Designing a minibinder for a GrpB family protein

A proline sits on a loop between a helix and a strand at one end of this binding site. The target is a GrpB family protein from the Patescibacteria group, and an 86-residue minibinder meets it mainly through its third and fourth helices. All structures and binding effects here are computed, and would need confirming by experiment.

Target sequence: MKKVTFITSEELRPLVTRVFGEEVLRIAKLVPTAEVSHVGATSIPGSLTSGDLDISINVSQKEFPLTVQALQKLYHQNHPEMWTDEFALFHKKDHPLIPISIIVSVKGSRFDEHVQQRDLLRNNRELLEEYNSLKRSFEGKTLEEYSAAKREMFGPNGDSAFLKKYKSLL

Starting binder: GALDIVFSLIEDLRVAGGDKDKAQDAYEDFLAALKEEDKSADEAESAEIQLIKKIVSNVFAFVQEIDDLDDFKAMLDFMEKFFKKQ

Predicted complex (target, then binder):
Amino acid sequence: MKKVTFITSEELRPLVTRVFGEEVLRIAKLVPTAEVSHVGATSIPGSLTSGDLDISINVSQKEFPLTVQALQKLYHQNHPEMWTDEFALFHKKDHPLIPISIIVSVKGSRFDEHVQQRDLLRNNRELLEEYNSLKRSFEGKTLEEYSAAKREMFGPNGDSAFLKKYKSLL
Amino acid sequence: GALDIVFSLIEDLRVAGGDKDKAQDAYEDFLAALKEEDKSADEAESAEIQLIKKIVSNVFAFVQEIDDLDDFKAMLDFMEKFFKKQ
């Protein structure tokens, strides 16, 4: 049973910069209308990370079905039981350099919050420190326990004290 | 062509050396050059120009977030290799 550990986002910065740049070009060639953004812990200076690269792919509702179909050429389906007509997940955990998580959301939908989350944490040191403290509380726990907590906190149907505080600061 | 305009952008970004204002000016010049190229383009050429514009727009947003100079230079080298293959 694998245990979660955290490092700083700065420790991964050269690797993440290289891999994200390569993936954004691959995604843009395949789905040129997509807005591709670096999100998640590795995109936030001072954030603790468990070592995944998170990529947000934002498309119109019209483009969403074809985008999801096309992305299967690059990535594996992730949690397809959670997908809707506005939200999909992919992964490439077997990437030779770093595990990749892909979040596909329709522009303006309730799932279109990952860039806003990133920007808030980039600009609110107190909130970031609170999120880092939460991550430290999972140090040495299972990856399943940490992933479940993240889904409860930031998932499409998440309802957490942290998320409520985050929205109150908008 | 449109690819020559991309390579001009990459060189202008190298000259900018990580200066974000100069990089933005280079990007705006790139957009203006593509717009001029599109004026005389047929449908196939215009589709290619719009594709290149969208790809570069996504990458440029990321390029402007790179603070480390070595990472910035490495990303520009990768962009050049990427567009040379296509």

1. Q: Binder Lys54, on helix 3, rests against that proline, target Pro32. The claim is that the K54A mutant binds better than the start. Agree or disagree? A: Agree, it is predicted to bind better. Alanine keeps the proline contact, so the gain may come from removing a charge beside a nonpolar ring. This mutant becomes the current lead.

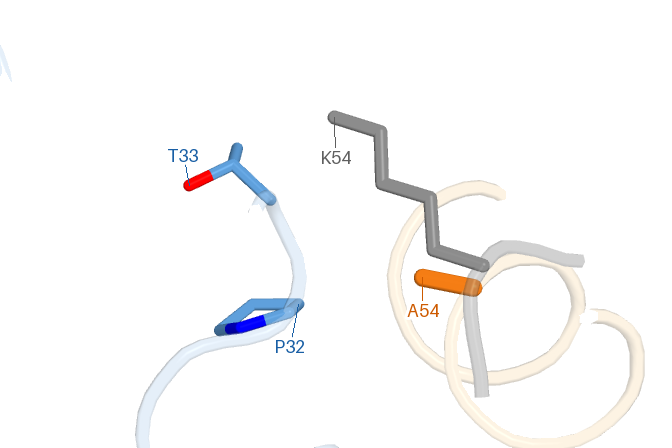
K54A near target Pro32 and Thr33, with the old side chain gray, the new one orange and target residues blue. Dashes in these pictures mark polar contacts in a single prediction; the text counts only contacts that most of the models share.

2. Q: Binder Asn58 hydrogen-bonds to the backbone of target Ala34 and Val36 and lies against Ala28 and Val36, while binder Ile66, in a loop, touches target Thr17. Would N58H with I66V bind more weakly than the current lead, or more strongly? A: Far more weakly, by prediction, so neither stays. The mutant cannot be placed reliably on the target. Histidine may fail to reproduce asparagine's backbone bonds, but the two replacements are not tested apart.

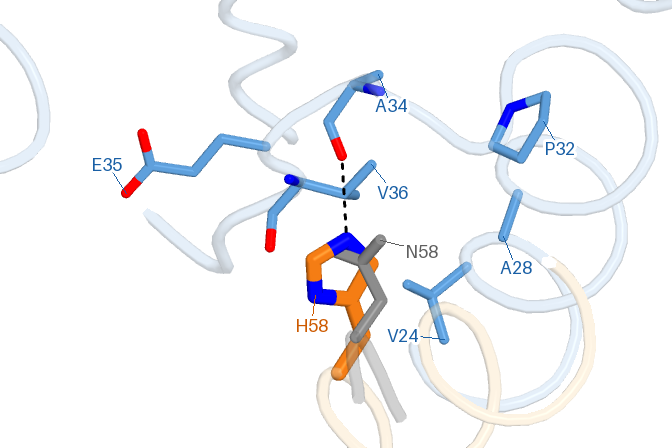
N58H among target residues including Ala28, Ala34 and Val36.

3. Q: Binder Phe62 covers target Thr17, Phe20 and Gly21, and binder Phe78, on helix 4, meets target Glu22 and Leu25. Should I expect F62I with F78N to leave binding intact, or change it? A: Expect a large change for the worse, and the lead stands. No dependable bound structure emerges. Losing both rings probably strips nonpolar cover from the target helix, though neither replacement can be blamed alone.

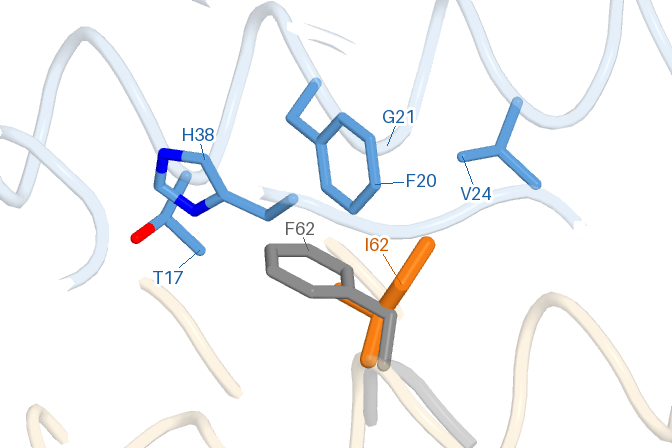
F62I beside target Thr17, Phe20, Gly21, Val24 and His38.

4. Q: Binder Phe78 still lies against target Glu22 and Leu25. Does F78I help or hurt? A: It helps predicted binding greatly. Ile78 keeps target Glu22 and trades Leu25 for Arg18. A compact, branched hydrophobic group may fit the carbon stems of these charged residues better than a ring does. F78I joins K54A in the current lead.

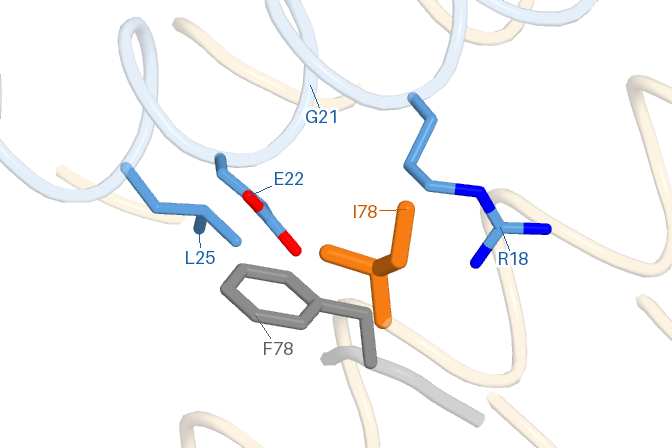
F78I with target Arg18, Gly21, Glu22 and Leu25.

5. Q: Binder Ala74, on helix 4, just grazes target Arg18. Is A74T a good idea or a bad one for binding? A: Neither, really, as computed binding holds steady. Threonine makes no lasting target contact, so its hydroxyl seems to add nothing. Alanine stays.

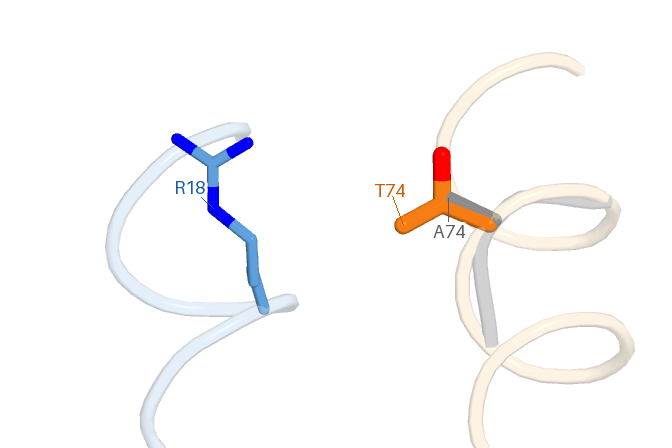
A74T beside target Arg18.

6. Q: Binder Met79, also on helix 4, only brushes target Leu25. Suppose someone claims M79W improves on the current lead. Do you agree? A: Disagree; it is predicted to bind worse and is dropped. Tryptophan touches Leu25 just as lightly, so the contacts do not explain the loss. Its bulk may be hard to accommodate.

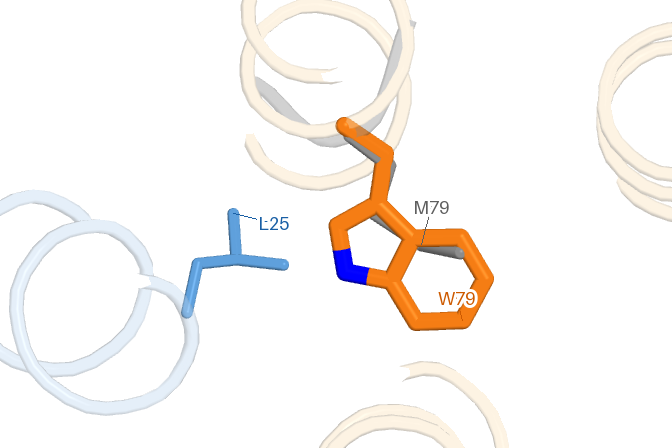
M79W next to target Leu25.

7. Q: Binder Glu48, on helix 3, has no persistent contact with the target. Would E48N weaken binding or strengthen it? A: Probably neither, as the predictions are roughly equal. Asparagine also stays clear of the target, which likely explains why losing the charge matters little. The lead keeps Glu48.

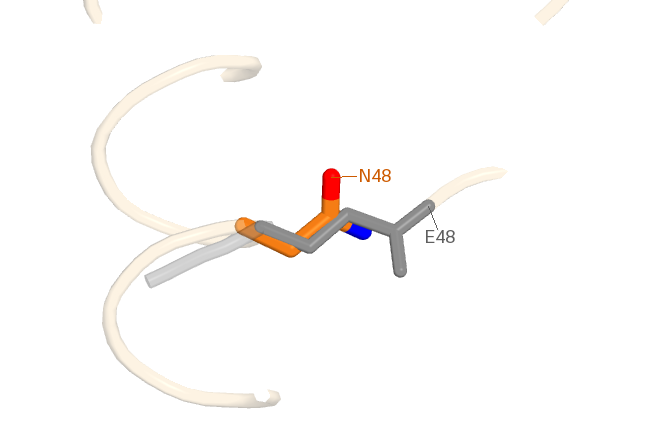
E48N, with no target residue close enough to draw.

8. Q: On binder helix 3, Ser57 makes no regular target contact, while Val59 presses on target Val24 and Leu25. Should S57K with V59A leave binding intact, or change it? A: Change it for the better, in the model. Lys57 finds no steady partner and Ala59 only skims the valine's old neighbours. Elsewhere, binder Leu51 gains contact with target Lys29, and target Arg18 gains a salt bridge from binder Asp71 and packing from binder Ala74. The smaller residue may let the helices settle differently, but the credit belongs to the pair, and both enter the current lead.

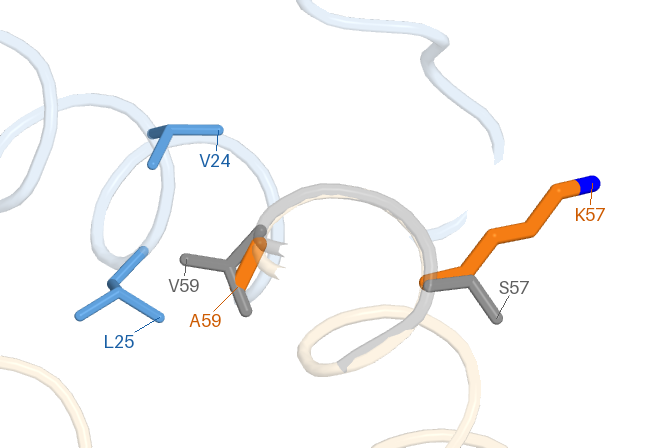
V59A and S57K with target Val24 and Leu25.

9. Q: Binder Met79 remains in faint contact with target Leu25. Does M79F help or hurt? A: Neither, by prediction, so methionine stays. Phenylalanine hardly reaches Leu25 either, and binder Asp71 loses its salt bridge to target Arg18. A ring seems tolerable here, which suggests that tryptophan's trouble is its size or shape.

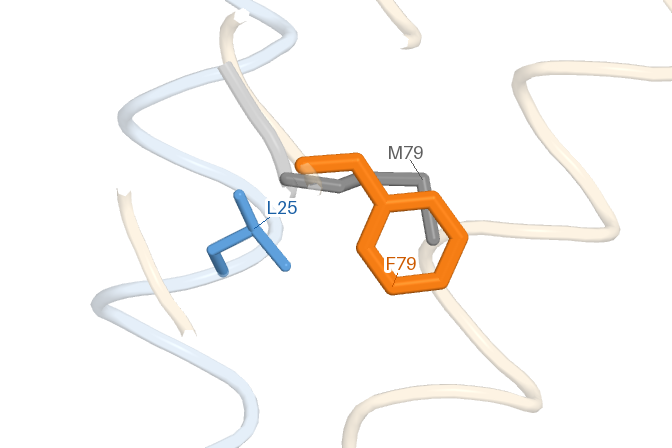
M79F next to target Leu25.

10. Q: Binder Leu51 leans on target Lys29 and Pro32, and binder Phe62 on target Thr17, Phe20 and Gly21. Is L51M with F62Y a good idea or a bad one? A: Neither; modelled binding stays level and the lead is unchanged. Met51 keeps leucine's partners, while Tyr62 holds target Thr17 and Phe20 and exchanges Gly21 for His38. Both replacements are conservative and probably preserve similar packing.

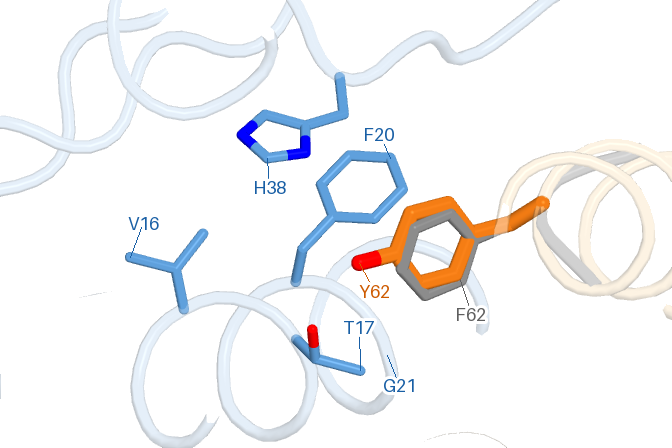
F62Y among target Val16, Thr17, Phe20, Gly21 and His38.

11. Q: Binder Leu51, on helix 3, spans target Lys29 and Pro32. The claim is that L51F makes a better binder. Agree or disagree? A: Disagree; it is predicted to be about equal. The ring keeps Lys29 but leaves Pro32, so extra bulk apparently buys nothing. Leucine remains.

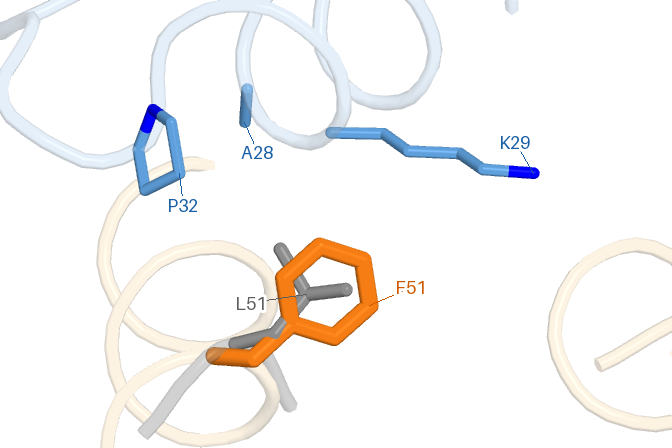
L51F near target Ala28, Lys29 and Pro32.

12. Q: Binder Asp71, on helix 4, forms salt bridges with target Arg13 and Arg18, and both touches and hydrogen-bonds to Thr17. Would the D71N mutant bind more weakly or more strongly? A: Probably neither, with computed binding roughly equal. Asn71 keeps only the packing against Thr17, binder Asp68 loses its hold on target Arg13, and binder Ala74 leaves target Arg18. The contacts do not explain the tie, though water may largely compensate for broken salt bridges. Aspartate is retained.

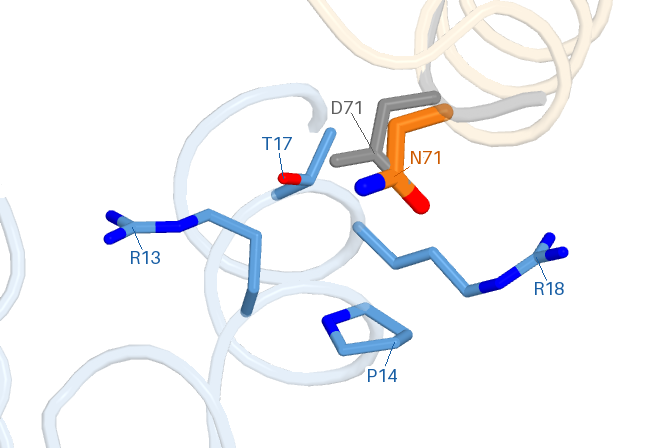
D71N with target Arg13, Pro14, Thr17 and Arg18.

13. Q: Binder Phe82, late in helix 4, sits against target Leu25 and Lys29. Should I expect F82M to change binding? A: Expect it to stay intact. Met82 touches only Leu25, and binder Gln86 loses its hydrogen bond to target Lys29. Binder Met75 now reaches Leu25, perhaps offsetting those losses. The lead keeps Phe82.

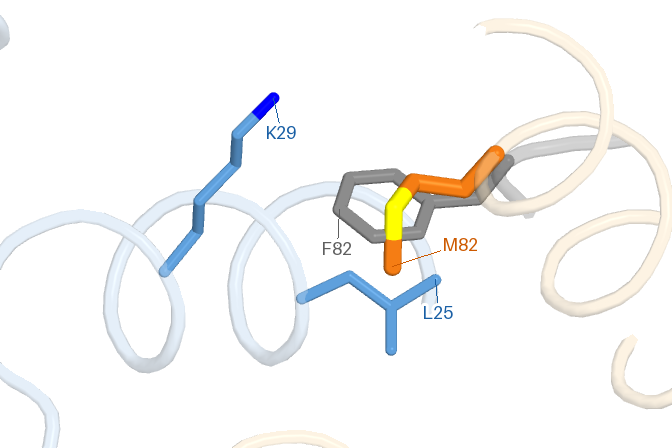
F82M beside target Leu25 and Lys29.

14. Q: Binder Ala54 rests on target Pro32. Does A54M help or hurt? A: Neither, the prediction says, and alanine stays. Methionine also contacts the proline. Since a long neutral chain matches alanine, lysine's earlier drawback is more plausibly its charge than its length.

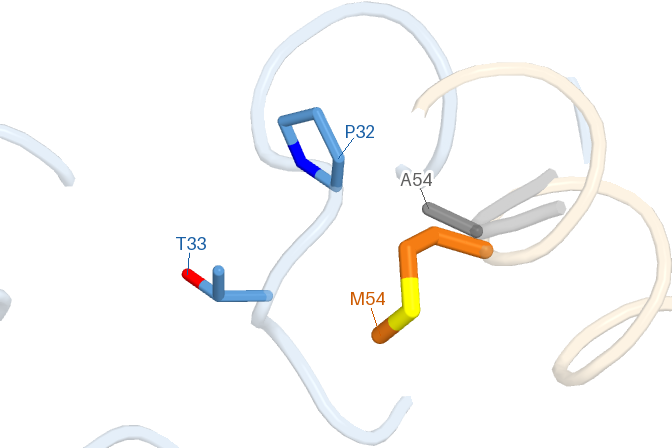
A54M near target Pro32 and Thr33.

15. Q: Binder Glu65, at the end of helix 3, makes salt bridges with target Arg118 and Arg122. Is E65F a good or a bad idea? A: Neither, as predicted affinity holds steady. Phenylalanine lies against both arginines and target Ser43. Binder Asp67 picks up a salt bridge to Arg122, and binder Asp71 settles against target Arg13. These contacts may balance the lost charge pairs, and the replacement is not kept.

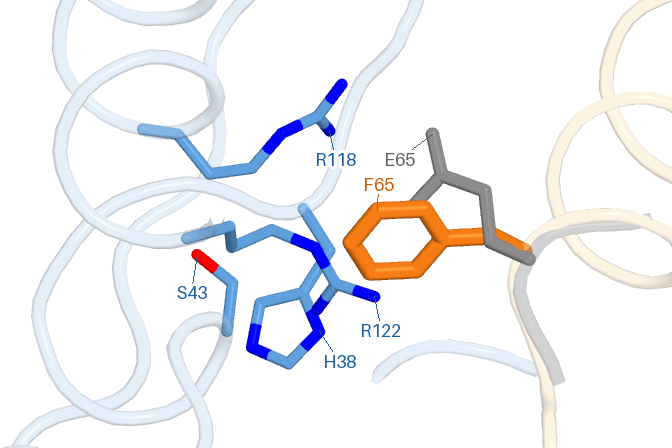
E65F among target His38, Ser43, Arg118 and Arg122.

The best design overall is mutant 8, which carries K54A, S57K, V59A and F78I and is predicted to bind far better than the start.

Final binder: GALDIVFSLIEDLRVAGGDKDKAQDAYEDFLAALKEEDKSADEAESAEIQLIKAIVKNAFAFVQEIDDLDDFKAMLDIMEKFFKKQ

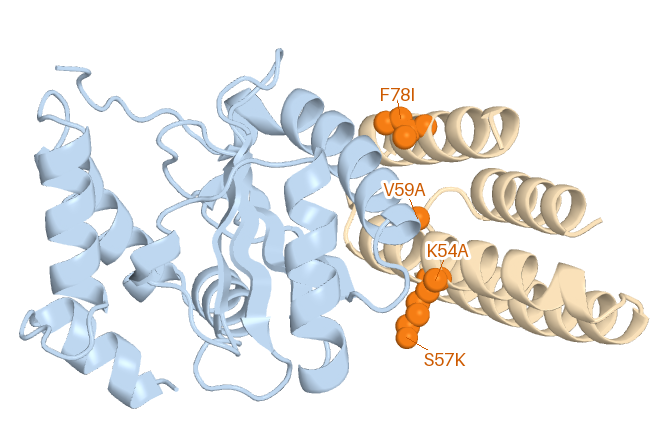
The final complex, with the target pale blue, the binder pale orange and side chains that differ from the start as orange spheres.

What does this target want from a binder? The predictions favor keeping binder Asn58, which bonds to the target backbone at Ala34 and Val36, and an aromatic ring at binder position 62, over target Thr17 and Phe20. Both readings rest on paired replacements. The clearest single gain is isoleucine at binder position 78, against target Arg18 and Glu22. The predictions also favor a neutral side chain at 54, facing target Pro32, and alanine at 59 together with lysine at 57.

Binder positions 51 and 82 accept the other hydrophobic residues tried, and the charge at either 65 or 71 can go with little predicted cost. The changes to avoid, by these predictions, are tryptophan at 79, N58H combined with I66V, and F62I combined with F78N.